Biochemist: The target is the CRISPR-associated protein Csx16 from Piscirickettsiaceae.

Target sequence: MSTLLVTRHVGTIDWLERQGFRVEKVLQHLDIDSVLTGDKVVGNLPIQLAAEVCEKGGRYFHLEVAVPFEYRGKELSAELLDEFNAQISEFKITRVVDGA

Starting nanobody, numbered sequentially along the chain: QVQLQESGGGLVQAGGSLRLSCVASGRTSSIWAMVWFRQAPGKERKFVAAIRDEATAYAESVKGRFTISRDNAKNTVHLQMNSLKPEDTAVYYCHSAWRDSPEDYWGKGTQVTVSS

Modelled complex:
Amino acid sequence: MSTLLVTRHVGTIDWLERQGFRVEKVLQHLDIDSVLTGDKVVGNLPIQLAAEVCEKGGRYFHLEVAVPFEYRGKELSAELLDEFNAQISEFKITRVVDGA
Amino acid sequence: QVQLQESGGGLVQAGGSLRLSCVASGRTSSIWAMVWFRQAPGKERKFVAAIRDEATAYAESVKGRFTISRDNAKNTVHLQMNSLKPEDTAVYYCHSAWRDSPEDYWGKGTQVTVSS
């Protein structure tokens, strides 16, 4: 079981460690085939990919942060993530299949 | 393809310093970030430090003691480790991720042993 961080900012690694996560792998993009049962995946994934994580028995943790316009495209340090009130929540996401 | 090779590990007394290097070869222009992890015997792999361009991040246990830097001309990332403690004893791994791709790469690791 591993904690995989999918991020575009290296400051997120530091911030997650402060929240009690042990980051074991960092990716810019998730390869869904690499997710194993019991893995924790942290990021801001498209909902379809987050649902696939859950389908494979992984746990999805969504990182939410309201980034001010003047900071878009810039590296976000752990201090900036705190300033912007970054939040992390675990979600269980299931694709609803037609069949009703 | 990218290959990563760590070097610079060894045996050092507590309070000493070591400088680790990670050299990337192959199609390195697509490397997004370089990350150091370490794994002590019988423990899980833990984050140490990361660098992307000039942005850096450190685990709390190494802040102020370790410095990560990049030499783009040599496709090399360095980890300067000062004020070493026995708790820093581990195999240190270099890890890289590609821009705009799910690919990632790992080195074979380099042993760091800090004696009291």

Structural biologist: Every structure and change in binding here is a prediction, not a measurement.

Biochemist: What does the first trial give, with A to M at position 33 in CDR1 and T to V at 56 in CDR2?

Structural biologist: Predicted affinity increases, making this the incumbent. A33 only grazes the target's V10, whereas methionine packs against it, plausibly because a longer nonpolar chain can reach. Position 56 stays marginal, though neither swap is tested alone.

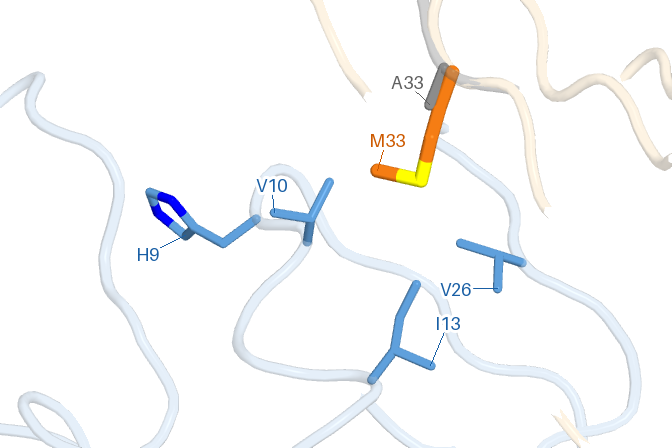
A to M at 33 near H9, V10, I13 and V26, with the old side chain gray, the new one orange and target residues blue. Throughout, dashed lines are the polar contacts of just the one model drawn; the text counts only contacts that most of the models share.

Biochemist: Next, A to K at 55 in CDR2 and A to W at 97 in CDR3?

Structural biologist: The calculation strongly disfavors them and finds no reliable binding arrangement. A55 rests against the target's E75, and A97 lies near its V26 and L27. Lysine might suit the glutamate, but either larger side chain could crowd the interface.

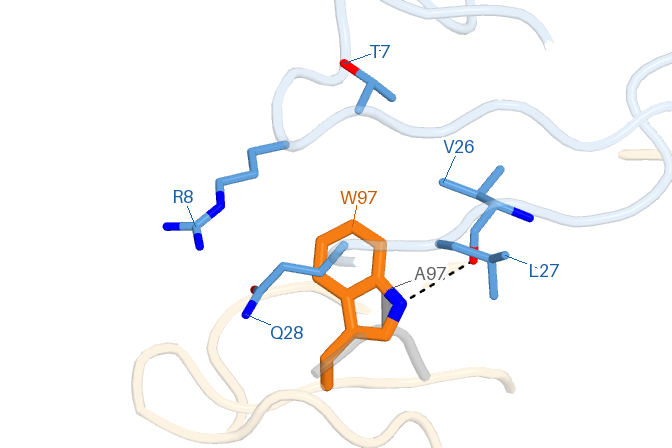
A to W at 97, with the target's T7, R8 and V26 to Q28.

Biochemist: And W to P at 32 in CDR1, with R to K at 99 in CDR3?

Structural biologist: These are predicted to boost binding, and both join the incumbent. Proline gives up tryptophan's packing on the target's R8 and Q28, while lysine moves against R8 despite their like charges. The binder's M33 gains contact with T7, R8 and H9, perhaps using space the tryptophan vacates.

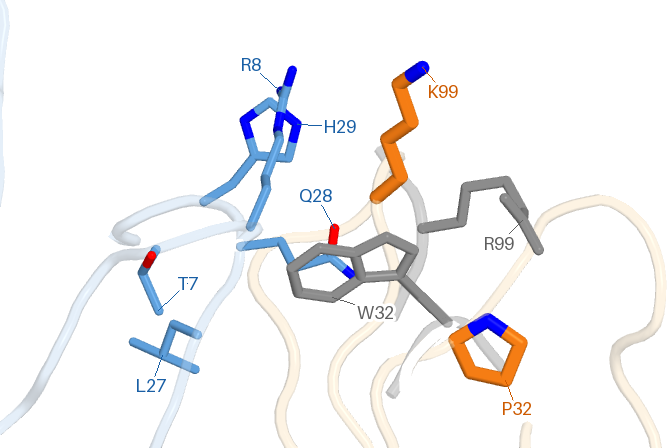
W to P at 32 and R to K at 99, near the target's R8 and Q28.

Biochemist: What about K to W at 99 and D to L at 100, both in CDR3?

Structural biologist: Predicted affinity decreases sharply. Position 99 trades the target's R8 for H29, and M33 loses T7 and V26. Neither residue at 100 makes a lasting contact, so the leucine may add hydrophobic surface with nothing to bury it against.

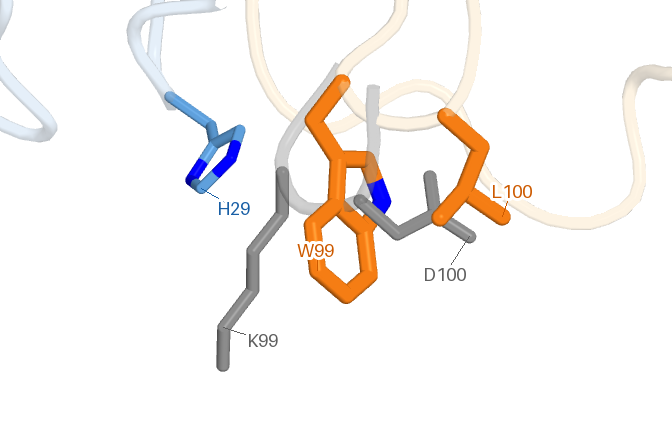
K to W at 99 and D to L at 100 near the target's H29, with the old binder laid onto the new pose.

Biochemist: In CDR2, R to A at 52 and A to I at 55?

Structural biologist: The pair is predicted to diminish binding greatly. Alanine cannot keep arginine's hydrogen bond to the target's Q28. Isoleucine touches V10 as well as E75, but M33 again loses T7 and V26, so the added bulk may shift the fit.

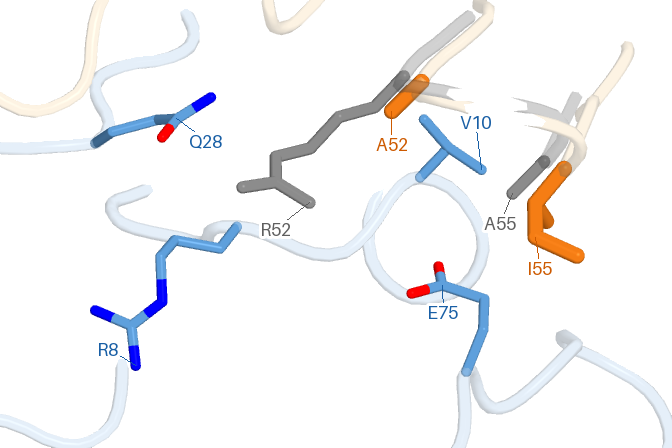
R to A at 52 and A to I at 55, with the target's R8, V10, Q28 and E75.

Biochemist: Suppose I goes to N at 31 in CDR1, and K back to R at 99?

Structural biologist: That is disfavored by the calculation. Position 31 loses its faint contact with the target's Q28. Arginine hydrogen-bonds to H29 but stays near the like-charged R8, and the binder's M33 and V35 both lose V26, which may outweigh the new bond.

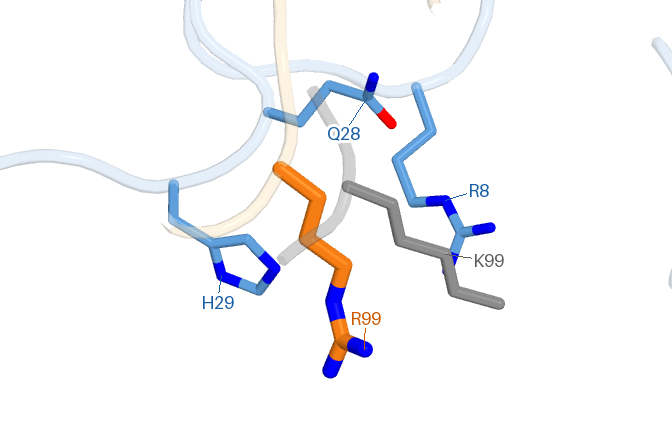
K to R at 99 beside the target's R8, Q28 and H29.

Biochemist: How about Y to F at 58 in CDR2 and D to L at 104 in CDR3?

Structural biologist: There is a large decrease in predicted affinity. Either ring at 58 only brushes the target's D14. Leucine keeps aspartate's packing on K25 and L27 but cannot form its salt bridge with K25, the likelier cause.

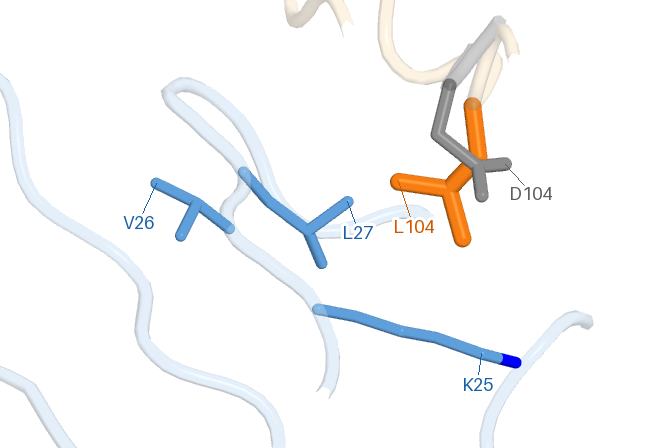
D to L at 104, with the target's K25, V26 and L27.

Biochemist: Then V to L at 35 in CDR1 and A to D at 50 in CDR2?

Structural biologist: They are heavily disfavored by the calculation, with no dependable model of the complex. V35 and A50 sit against the target's V26 and V10, respectively. Leucine may not fit, and burying aspartate against a valine is usually costly.

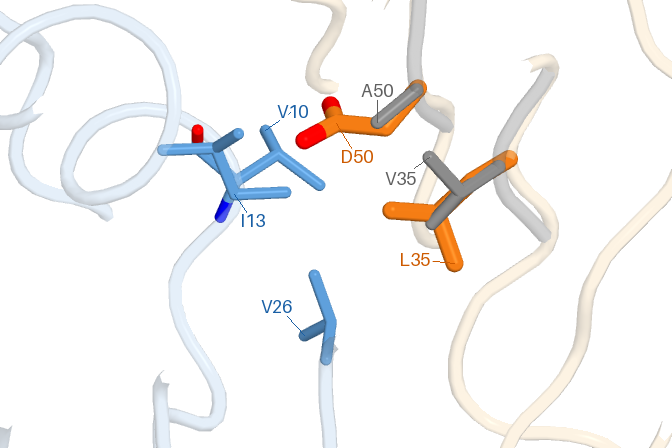
V to L at 35 and A to D at 50 near the target's V10, I13 and V26, with the variant laid onto the earlier pose.

Biochemist: What happens with P to F at 32 and Y to D at 58?

Structural biologist: Predicted affinity is essentially unchanged, so the incumbent stays. Phenylalanine packs on the target's R8 and Q28, while M33 loses T7, R8 and H9, suggesting that these neighbors compete for one surface. Position 58 remains peripheral to D14.

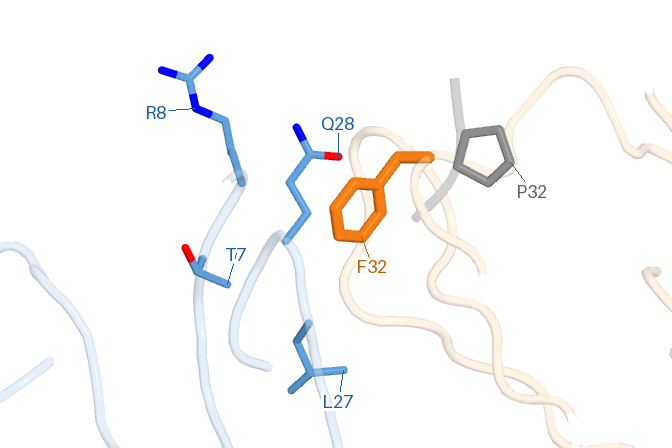
P to F at 32, with the target's T7, R8, L27 and Q28.

Biochemist: And I to V at 51 in CDR2, with K to G at 99?

Structural biologist: These are predicted to diminish binding. Position 51 hardly meets the target's V10 either way. Glycine removes the packing on R8 and may loosen the loop, while the binder's R52 loses its bond to Q28 and gains one to R8's backbone.

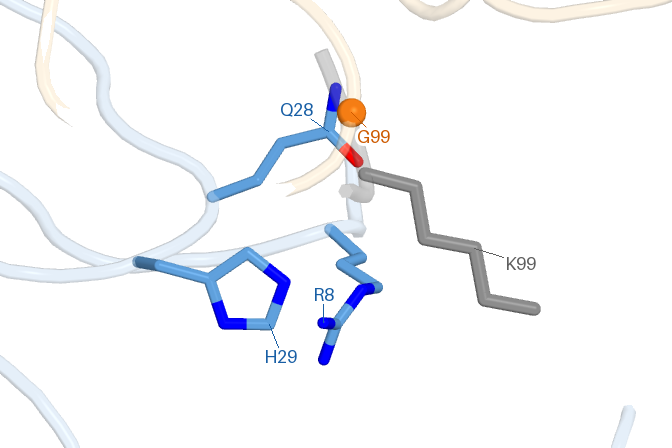
K to G at 99 near the target's R8, Q28 and H29.

Biochemist: Now Y to R at 58 and D to S at 100?

Structural biologist: Predicted affinity decreases. Arginine forms no salt bridge with the target's nearby D14, and serine only skims H29. M33 loses T7 and V26, but the local contacts don't explain why.

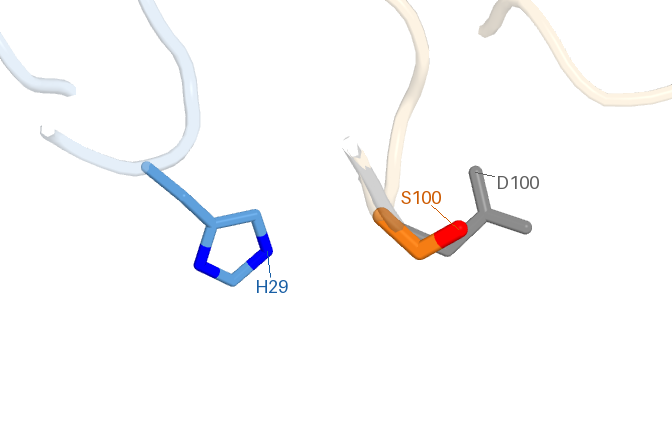
D to S at 100 beside the target's H29.

Biochemist: What of R to I at 52 and K to E at 99?

Structural biologist: The calculation disfavors them, although glutamate turns the repulsion with the target's R8 into a salt bridge. Isoleucine exchanges the Q28 hydrogen bond for packing on R8, H9 and V10, and M33 loses T7, R8 and H9. It may simply be displacing the methionine.

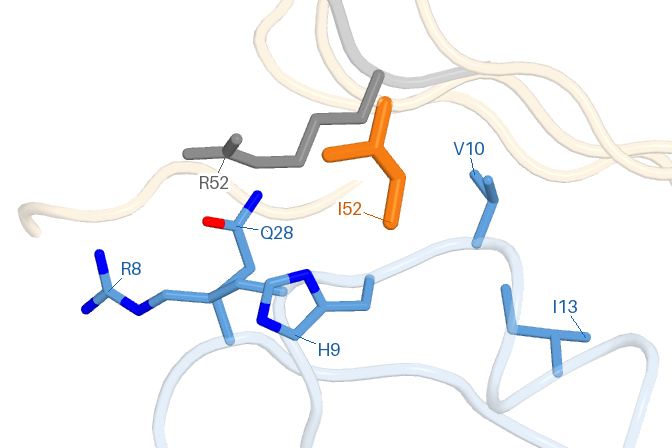
R to I at 52, with the target's R8, H9, V10 and Q28.

Biochemist: And V to I at 56, with K to Y at 99?

Structural biologist: The swaps are predicted to diminish binding. Position 56 still just grazes the target's V10, and tyrosine keeps the packing on R8 without the repulsion. The contacts leave this result unexplained.

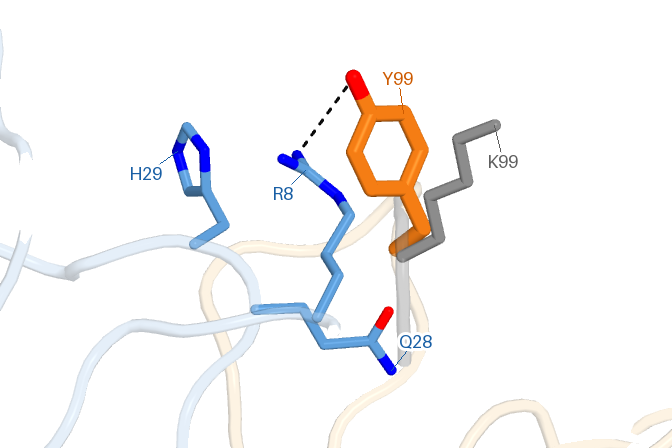
K to Y at 99 near the target's R8, Q28 and H29.

Biochemist: In CDR3, H to I at 95 and D to Y at 104?

Structural biologist: Predicted affinity decreases steeply, and no trustworthy pose emerges. H95 hydrogen-bonds to the backbone of the target's V26, and D104 pairs with K25. The replacements can reproduce neither interaction, probably removing two anchors on one strand.

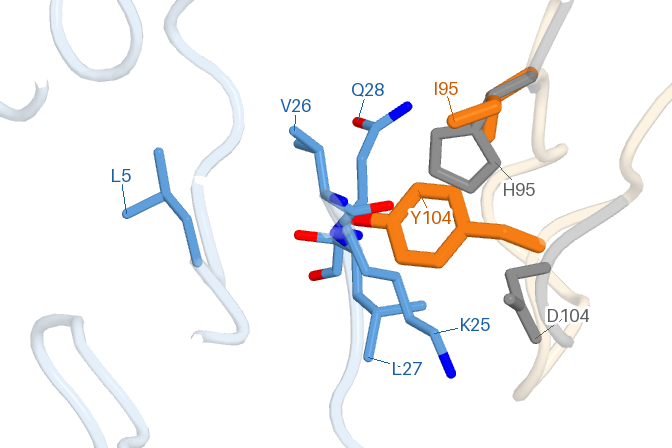
H to I at 95 and D to Y at 104 near the target's K25 to Q28, with the variant laid onto the earlier pose.

Biochemist: How do Y to K at 58 and A to F at 97 fare?

Structural biologist: They are disfavored by the calculation. Lysine stays at the fringe of the target's D14. Phenylalanine spreads over V26, L27 and Q28, but alanine's backbone hydrogen bond to Q28 disappears, and M33 and V35 lose V26. The ring may wedge the surfaces apart.

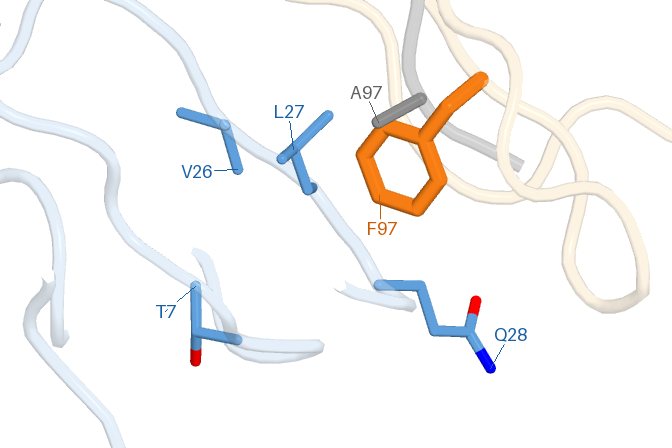
A to F at 97, with the target's T7 and V26 to Q28.

Biochemist: In CDR1, P to K at 32 and V to Q at 35?

Structural biologist: A severe drop in binding is predicted, with no credible placement on the target. Glutamine puts a longer, polar group where valine meets the target's V26. Lysine, replacing a proline that hardly contacts Q28, could also be repelled by R8.

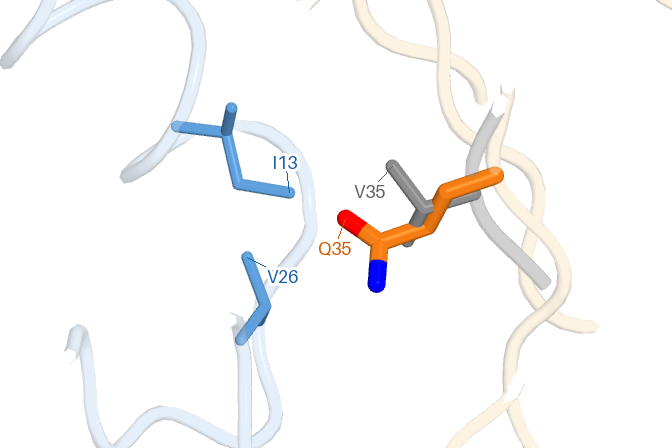
V to Q at 35 near the target's I13 and V26.

Biochemist: What about R to I at 52 again, with S to T at 101 in CDR3?

Structural biologist: Predicted affinity decreases. Threonine loses serine's light contact with the target's H29. Isoleucine again covers R8, H9 and V10 while M33 loses T7, R8 and H9, strengthening the case for competition.

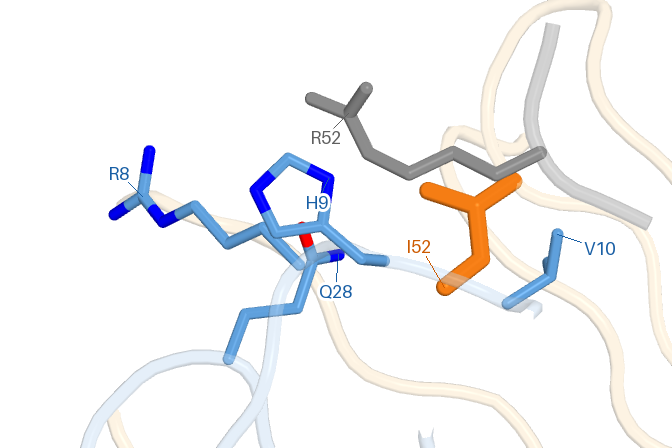
R to I at 52 beside the target's R8, H9, V10 and Q28.

Biochemist: And K to N at 99, with S to R at 101?

Structural biologist: The calculation is about neutral, so neither is kept. Position 99 exchanges its contact with the target's R8 for a backbone hydrogen bond to H29, which 101 still only brushes. That may offset the binder's V35 losing V26 and P102 losing H29.

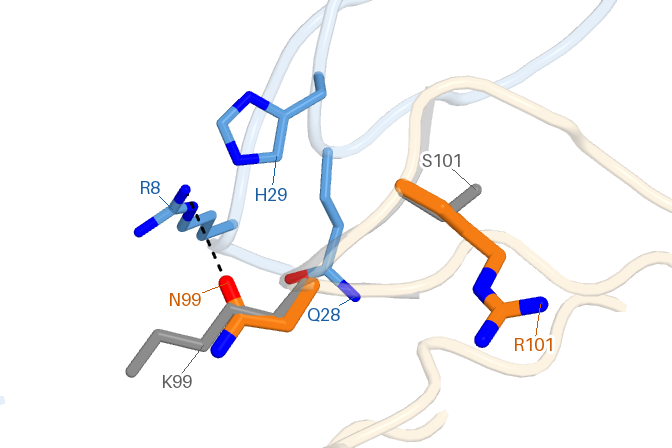
K to N at 99 and S to R at 101, with the target's R8, Q28 and H29.

Biochemist: What comes of R to L at 52 and A to S at 97?

Structural biologist: The pair is favored by the calculation and becomes the incumbent. Serine keeps alanine's contacts with the target's L27 and Q28 and adds a hydrogen bond to V26's backbone, while H95 loses its own. Leucine gives up the Q28 bond and lies lightly by R8, V10 and Q28, leaving M33 on R8, though no longer on H9. A small donor plausibly suits this strand, but the credit cannot be divided.

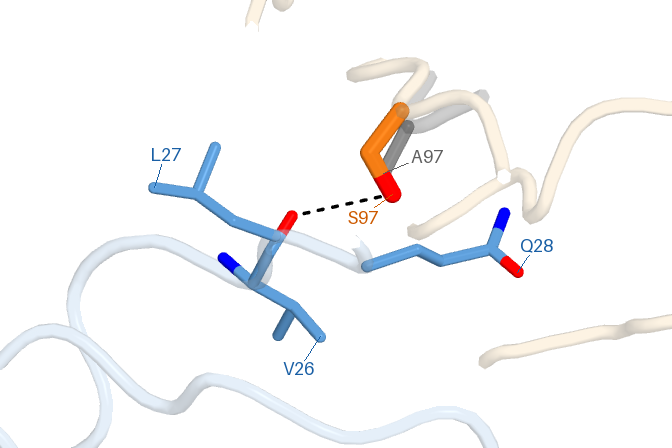
A to S at 97 against the target's V26, L27 and Q28.

Biochemist: Which design is best overall?

Structural biologist: That one, carrying P32, M33, L52, V56, S97 and K99. Its predicted affinity is far above the starting nanobody's, and its interface is modelled with confidence.

Final sequence: QVQLQESGGGLVQAGGSLRLSCVASGRTSSIPMMVWFRQAPGKERKFVAAILDEAVAYAESVKGRFTISRDNAKNTVHLQMNSLKPEDTAVYYCHSSWKDSPEDYWGKGTQVTVSS

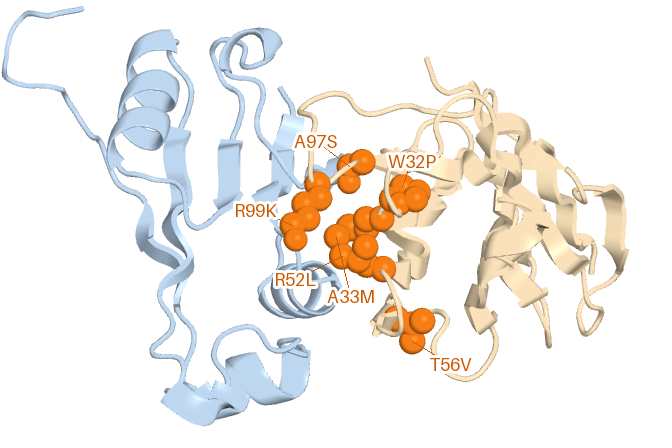
The final complex, with the target pale blue, the binder pale orange and side chains that differ from the start as orange spheres.

Biochemist: So what does this target want from a binder?

Structural biologist: The predictions favor a flexible nonpolar side chain at 33, spanning the target's R8, V10, V26 and Q28, with neighbors at 32 and 52 that leave it room. They favor small residues at 35, 50 and 55, against V26, V10 and E75. Along the target's strand, they favor serine at 97 bonding to the backbone, histidine at 95 packing on V26, and aspartate at 104 pairing with K25. Lysine suits 99, although asparagine holds level in one pairing.

The binder's untested framework also contributes: F37 packs on E24 and K25, F47 on I13 and E17, and E44 and K63 form salt bridges with R22 and D14.

Since every swap comes paired, single-position lessons are inferences. Still, the predictions argue against aromatics at 97 or 99, larger or more polar residues at 35 and 50, losing the charge at 104, and new contacts that displace M33.